Nanobody variants against a GST N-terminal domain-containing protein

Target, a GST N-terminal domain-containing protein from the Terrabacteria group (possibly a single domain of it): MEKQIKLYSNTGCSKCAMLKKWMAMKQIPYEELNISENEEARQNLLAKGYRQLPQIEIDGEIIEFEEYNDILKYV

Starting nanobody (VHH): EVQLVESGGGVVQPGGSLRLSCAASGFILSEGDSYWYRQAAGIERELIAAIYRSGRTKYVDSVKGRFTISRDNSENTMYLQMNSLRAEDTGLYYCATFRVGDSGIIDHYWGQGTLVTVSS

Computed backbone of the complex, before any changes:
Amino acid sequence: MEKQIKLYSNTGCSKCAMLKKWMAMKQIPYEELNISENEEARQNLLAKGYRQLPQIEIDGEIIEFEEYNDILKYV
Amino acid sequence: EVQLVESGGGVVQPGGSLRLSCAASGFILSEGDSYWYRQAAGIERELIAAIYRSGRTKYVDSVKGRFTISRDNSENTMYLQMNSLRAEDTGLYYCATFRVGDSGIIDHYWGQGTLVTVSS
């Protein structure tokens, strides 16, 4: 079964673009949530105290990673 | 220091019009997205209109066709033109801004609110 992976992003965010490219290269499917245009996603992220993009949510939990390969431990 | 100052609220009769302003300092509105929210007594604050960095706008159905959001980049000020006002439009109106810099850091700020009362 595939995990539910959500990527919190915004237009013009260079770090977000880099992460999306890496995830595409690794063939990791995800749902992109643009927090400028998605009010629910924006409020959820802000309410949890996150002040930086990108963020990755896997099966309902936002994960912490120091480098992209750390993400592979969750998929 | 970022400040958002709303103005233009007041008492108006049903069917009337008001124009709200949101003047920003410490934040360049054209570099981010801007929003109007309203809060009626006993109800959660609701998003009613957005103007994005691109200039594209979005409205909730209850205000579509009656309210117009706009931005004057030379004055760093956002507006909400409210026409055909109804009693249910009564509430505290807030502006908010949102920007994500190239580094991914989120800048999100609220104003203090301006009161709109629609009554006869």

The site comprised target loop residues N10 to C13, I35 to E37 and Y50 to L53, with helical residues S14, K15, E39, R42, Q43, L45 and L46. In the starting design, the binder's CDR3 laid F98 against target I35, S36 and R42, and paired the backbones of its G104 and I106 with those of target L53 and R51. CDR1, CDR2 and the framework met target S36, E37, E39 and R42. Numbering is sequential along each chain and follows no antibody scheme.

All structures and effects came from computation, with no experimental measurement. Each candidate carried edits to the binder and was compared with the running best, initially the starting design.

1. G101S and I105Q, both in CDR3, were together expected to help. G101 had made no lasting contact, whereas serine grazed target G12 and C13. Glutamine at 105 only brushed target R51 and Q52, as isoleucine had, and a polar side chain may have suited that marginal spot. Elsewhere, binder D102 and G104 gained backbone hydrogen bonds to target S14 and Q52 respectively, and binder I106 reached target I35, while binder S103 lost its bond to target K15. This candidate became the running best.

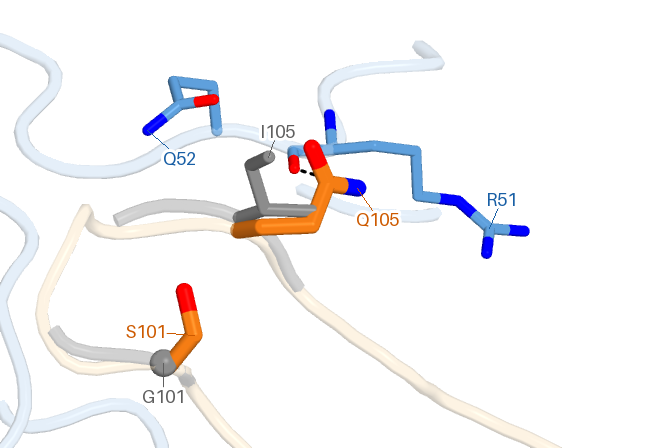
Binder edits I105Q and G101S with target R51 and Q52, showing old side chains in gray, new ones in orange and target residues in blue. Each close-up shows one of several predicted models, with close polar atoms joined by dashes; some don't hold up in repeat predictions, and the text doesn't count them.

2. F98T with V100Q was expected to hurt badly. In CDR3, F98 had rested against target I35, S36 and R42, and V100 against target N10 and L53. The variant could not be placed on the target with confidence, so its contacts were unknown. Making both hydrophobic side chains polar plausibly removed useful packing, and neither edit was kept.

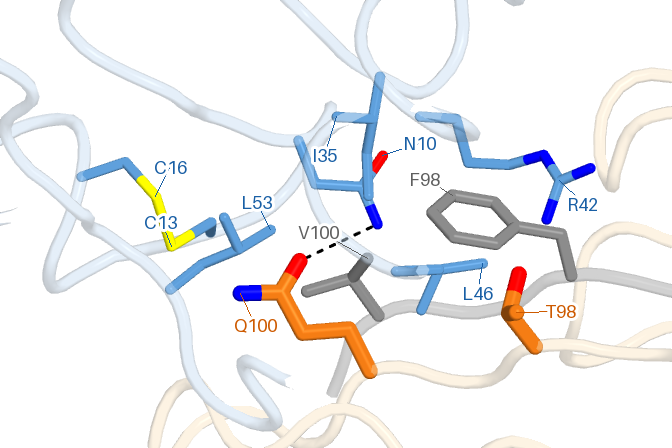
Binder edits V100Q and F98T, with target residues including N10, I35, R42 and L53.

3. Y35F in CDR1 and I106W in CDR3 were expected to help. F35 still lay against target R42 but lacked the tyrosine's hydrogen bonds to R42 and the S36 backbone. W106 kept the isoleucine's packing with target I35, R51, Q52 and L53 and its backbone bond to R51. It also reached target R42, L45 and L46 and hydrogen-bonded to the Y50 backbone. An indole offers a broad nonpolar face and an NH donor, which probably suited this patch, though the edits were not separated. Binder R53, D107 and H108 gained polar contacts with target N10, R51 and R42 respectively, while binder G104 lost its bond to target Q52. Both edits entered the running best.

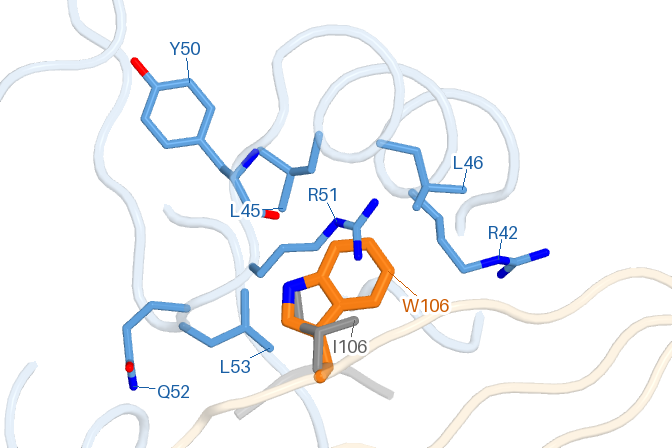
Binder edit I106W beside target R42, L45, L46 and Y50 to L53.

4. R53S and Q105N were expected to hurt a great deal. Serine at CDR2 position 53 lost the arginine's hydrogen bond to target N10. In CDR3, Q105 had by then been bonding to target Q52, whereas asparagine merely skimmed R51 and Q52. Both replacements may have been too short to reach their partners. Binder D102 also lost its bonds to target S14, although binder S103 regained its bond to target K15. The running best stayed.

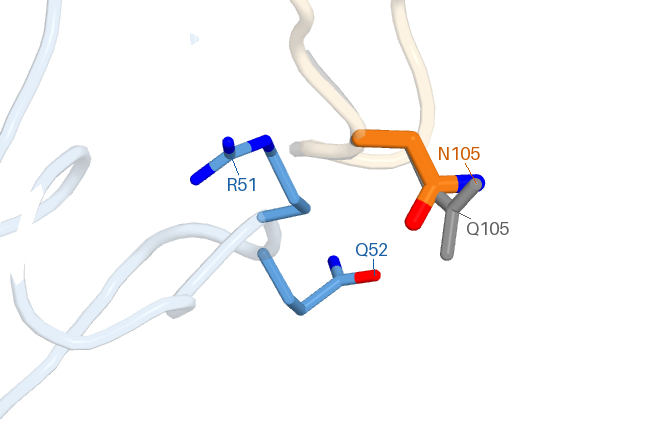
Binder edit Q105N next to target R51 and Q52.

5. The CDR3 pair G104Y and W106Q was expected to hurt severely. G104 had bonded backbone to backbone with target L53, and W106 had covered the patch around target L45 and L46. No reliable complex emerged for the variant. Glutamine could hardly replace the indole's surface, and tyrosine may have crowded a close backbone approach, so either edit could have been responsible. Both were dropped.

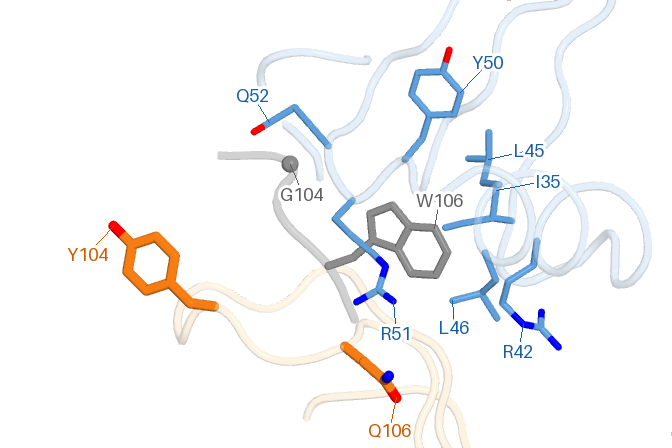
Binder edits W106Q and G104Y laid onto the earlier design's pose, with target I35, R42, L45, L46 and Y50 to Q52.

6. D33L in CDR1, combined with H108Y in CDR3, was expected to hurt greatly. D33 had hydrogen-bonded to target S36, while H108 had bonded to target R42 and leaned on R42 and L46. The variant's position on the target was uncertain. A leucine side chain cannot hydrogen-bond, and tyrosine may have been too large for the histidine's place. Neither was carried forward.

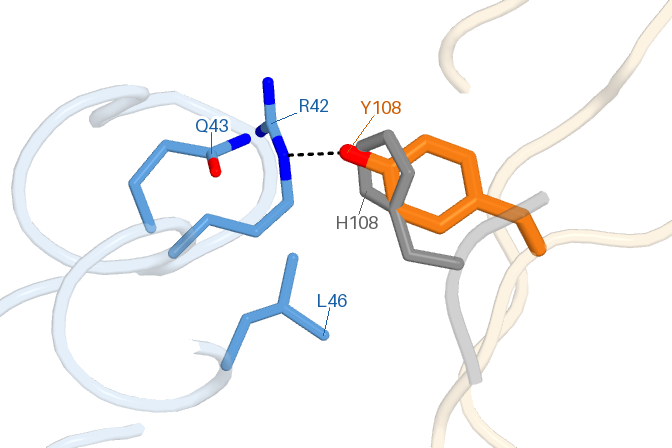
Binder edit H108Y near target R42, Q43 and L46.

7. F98P and D102S were expected to hurt by a wide margin. F98 had packed with target I35, S36 and R42, and D102 had bonded to target S14, but the new complex was too uncertain to read. Proline removes the aromatic ring and restricts the backbone, so it may have distorted the start of CDR3. The running best was unchanged.

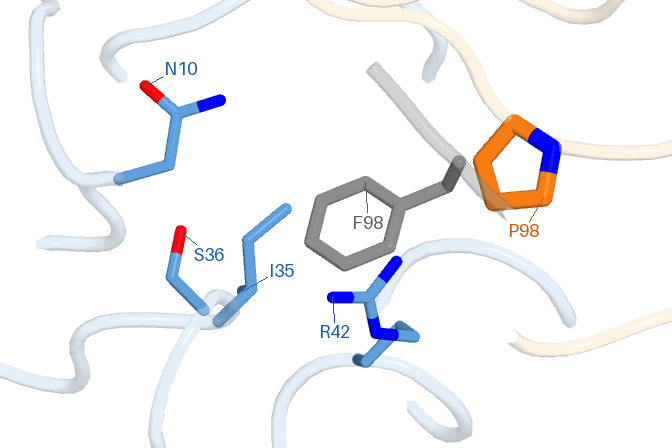
Binder edit F98P with target N10, I35, S36 and R42.

8. With F98Y and G104N, the edits were expected to hurt heavily. No dependable binding mode was found. Tyrosine added a hydroxyl to the ring that had sat against target I35, S36 and R42, and asparagine added a side chain where glycine had met the backbone of target L53. Either spot may have lacked room, and the pair was set aside.

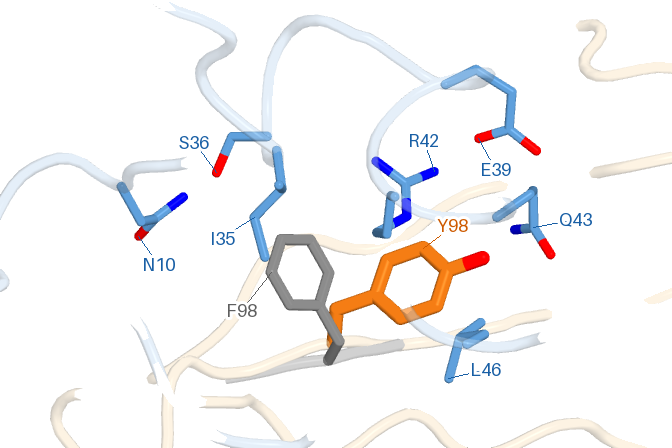
Binder edit F98Y laid onto the earlier design's pose, with target residues including I35, S36, E39 and R42.

9. F98M and D102Q were expected to help. Methionine packed against target I35, S36 and R42 just as phenylalanine had. Q102 kept the backbone pairing with target S14 but lost the aspartate's additional bond to it. Binder D107 lost its salt bridge to target R51, and binder H108 its hydrogen bond to target R42. Flexible methionine may have fitted more easily, but the contacts did not explain the gain. This candidate became the running best.

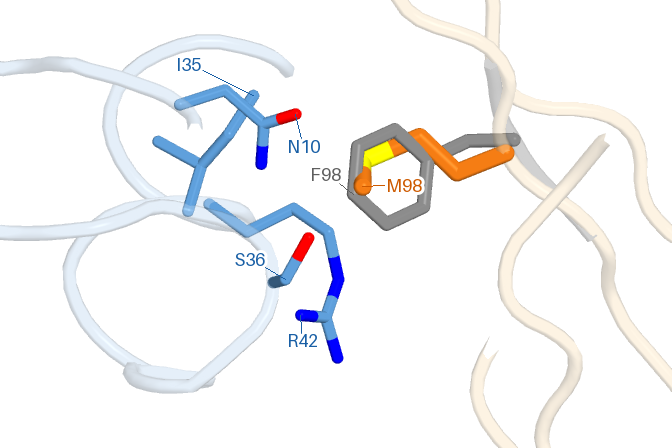
Binder edit F98M beside target N10, I35, S36 and R42.

10. F35Y with Q102S was expected to make little difference. Tyrosine recovered its hydrogen bonds to target R42 and the S36 backbone, and binder Y52 gained packing with target E37. S102 kept the backbone bond to target S14, which needs no particular side chain. Unless their effects cancelled, both positions tolerated these swaps, hinting that I106W had mattered more in candidate 3 and F98P in candidate 7. The running best kept F35 and Q102.

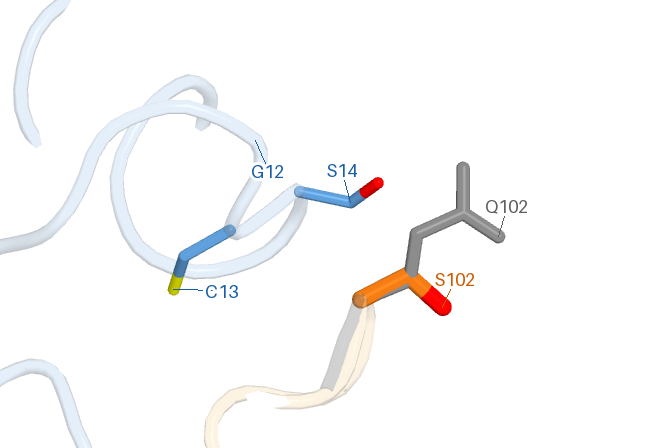
Binder edit Q102S alongside target G12, C13 and S14.

11. Y52F in CDR2 and S103E in CDR3 were expected to hurt sharply. Y52 had lain against target S36, whereas F52 lay against target E39. S103 had bonded through its backbone to target Q52, and E103 held no stable contact. Because the lost bond came from the backbone, the longer, charged glutamate may have shifted the loop, though the ring's move could also have contributed. Neither edit was retained.

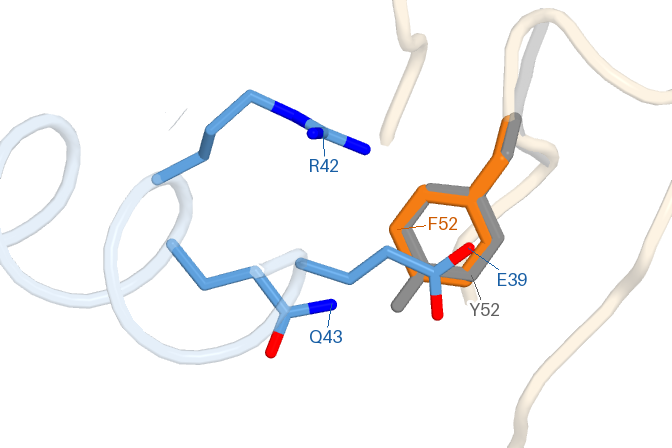
Binder edit Y52F with target E39, R42 and Q43, the old binder laid onto the new pose.

12. M98W and W106N were expected to hurt markedly. The variant had no trustworthy placement. Asparagine was far smaller and more polar than the tryptophan that had spanned target I35, L45, L46 and L53, while tryptophan at 98 may have overfilled the methionine's space by target I35, S36 and R42. The running best stood.

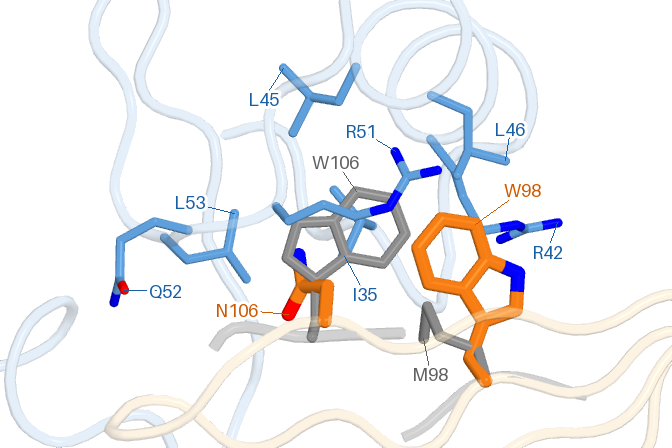
Binder edits W106N and M98W laid onto the earlier design's pose, with target I35, R42, L45, L46 and R51 to L53.

13. M98F together with G104M was expected to hurt badly. New contacts could not be assigned with confidence. Phenylalanine at 98 had covered the same target residues as methionine in earlier running bests, which made G104M the likelier cause. As in candidates 5 and 8, a side chain at 104 may have obstructed backbone pairing with target L53. Both edits were discarded.

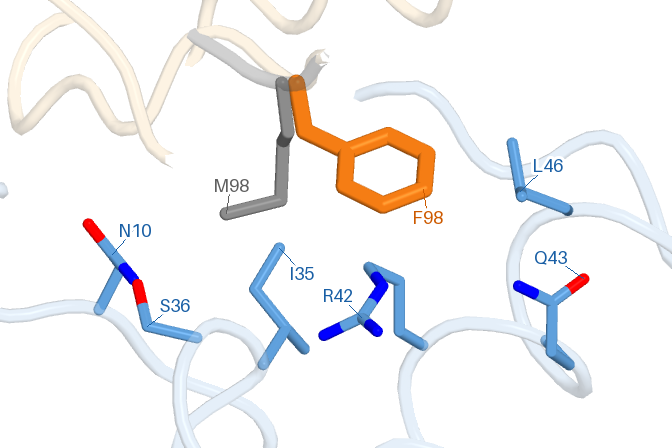
Binder edit M98F laid onto the earlier design's pose, with target residues including I35, S36, R42 and L46.

14. R56K and S101R were expected neither to help nor to hurt appreciably. In CDR2, lysine lost the arginine's salt bridge to target E37 and found no steady partner. R101 only grazed target G12 and C13, as serine had. The salt bridge therefore seemed dispensable, and position 101 appeared to have room for a long side chain. The running best remained as it was.

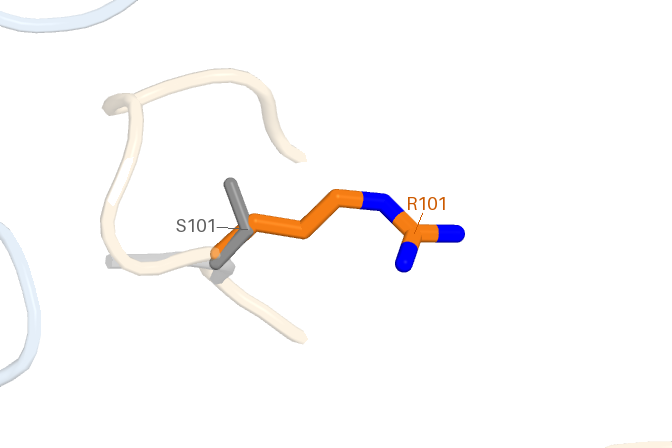
Binder edit S101R, with no target residue near enough to be drawn.

15. M98Q and V100H were expected to hurt severely. M98 had packed against target I35, S36 and R42, and V100 against target N10, but the variant gave no credible complex. Glutamine is close to methionine in size, so polarity at 98, or the bulkier and more polar histidine at 100, may have been the problem. As in candidate 2, the pair was not kept.

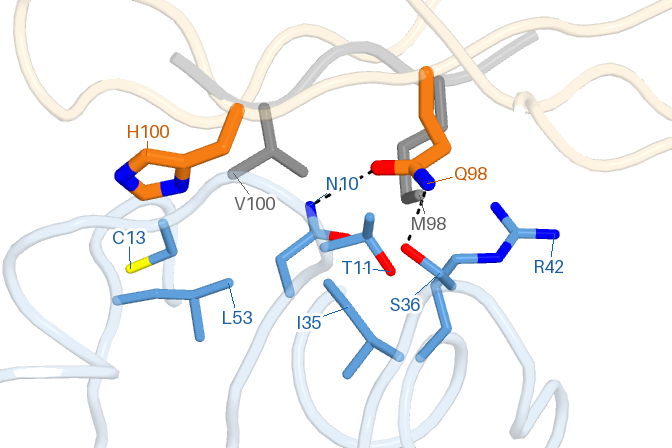
Binder edits V100H and M98Q, with target residues including N10, I35, S36, R42 and L53.

16. R53S with S101F was expected to hurt. R53 had hydrogen-bonded to target N10 and S36, and serine reached neither. F101 stayed at the fringe of target G12 and C13, while binder V100 gained packing with target I35. Losing the arginine's bonds was the likelier cause, in keeping with candidate 4, although R53S was never tried alone. The running best did not change.

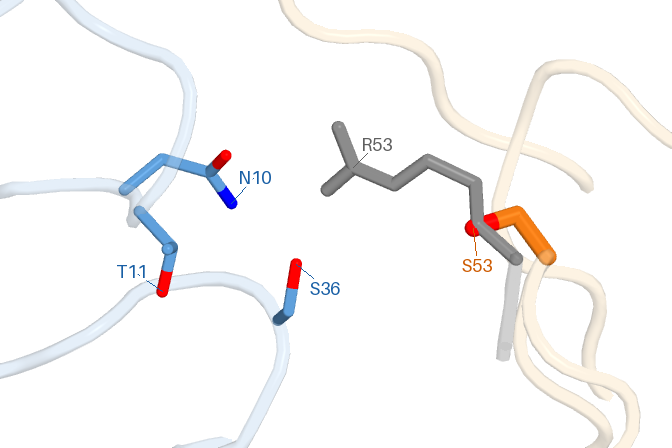
Binder edit R53S near target N10, T11 and S36.

The overall best was candidate 9, which carried Y35F, F98M, G101S, D102Q, I105Q and I106W. Together these were expected to help greatly relative to the start, and the predicted interface was moderately confident.

Final nanobody: EVQLVESGGGVVQPGGSLRLSCAASGFILSEGDSFWYRQAAGIERELIAAIYRSGRTKYVDSVKGRFTISRDNSENTMYLQMNSLRAEDTGLYYCATMRVSQSGQWDHYWGQGTLVTVSS

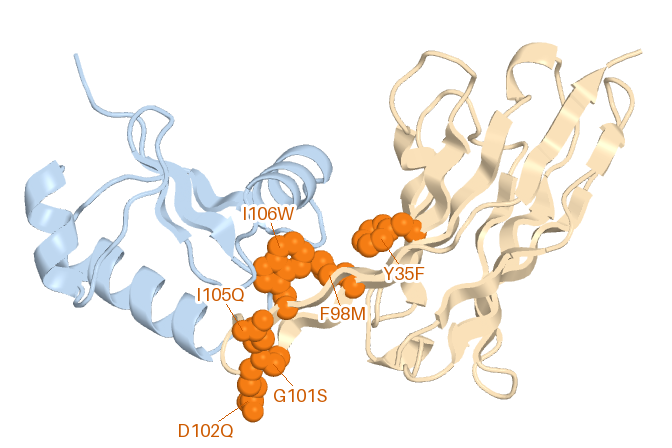
The whole final complex, with the target in pale blue, the binder in pale orange and side chains that differ from the start as orange spheres.

The predictions favored an interface carried mainly by CDR3, although edits always came in pairs, so preferences at single positions were inferred. Binder position 106 was best served by tryptophan, covering target I35, L45, L46 and L53 and bonding to the Y50 backbone. Position 98 suited methionine or phenylalanine against target I35, S36 and R42, with valine nearby at 100. Glycine was favored at 104, where the backbone paired with target L53. Around this core, the best design kept polar contacts from binder D33, Y37, R53, S103 and Q105, and packing from Y52 and H108. Binder positions 35 (phenylalanine or tyrosine), 56 (arginine or lysine), 101 and 102 appeared more permissive.

The predictions disfavored candidates with a larger residue at 104, a smaller polar one at 106, polar residues at both 98 and 100, or proline, tyrosine or tryptophan at 98. They also went against shortening R53 to serine, and against the pairs D33L with H108Y and Y52F with S103E.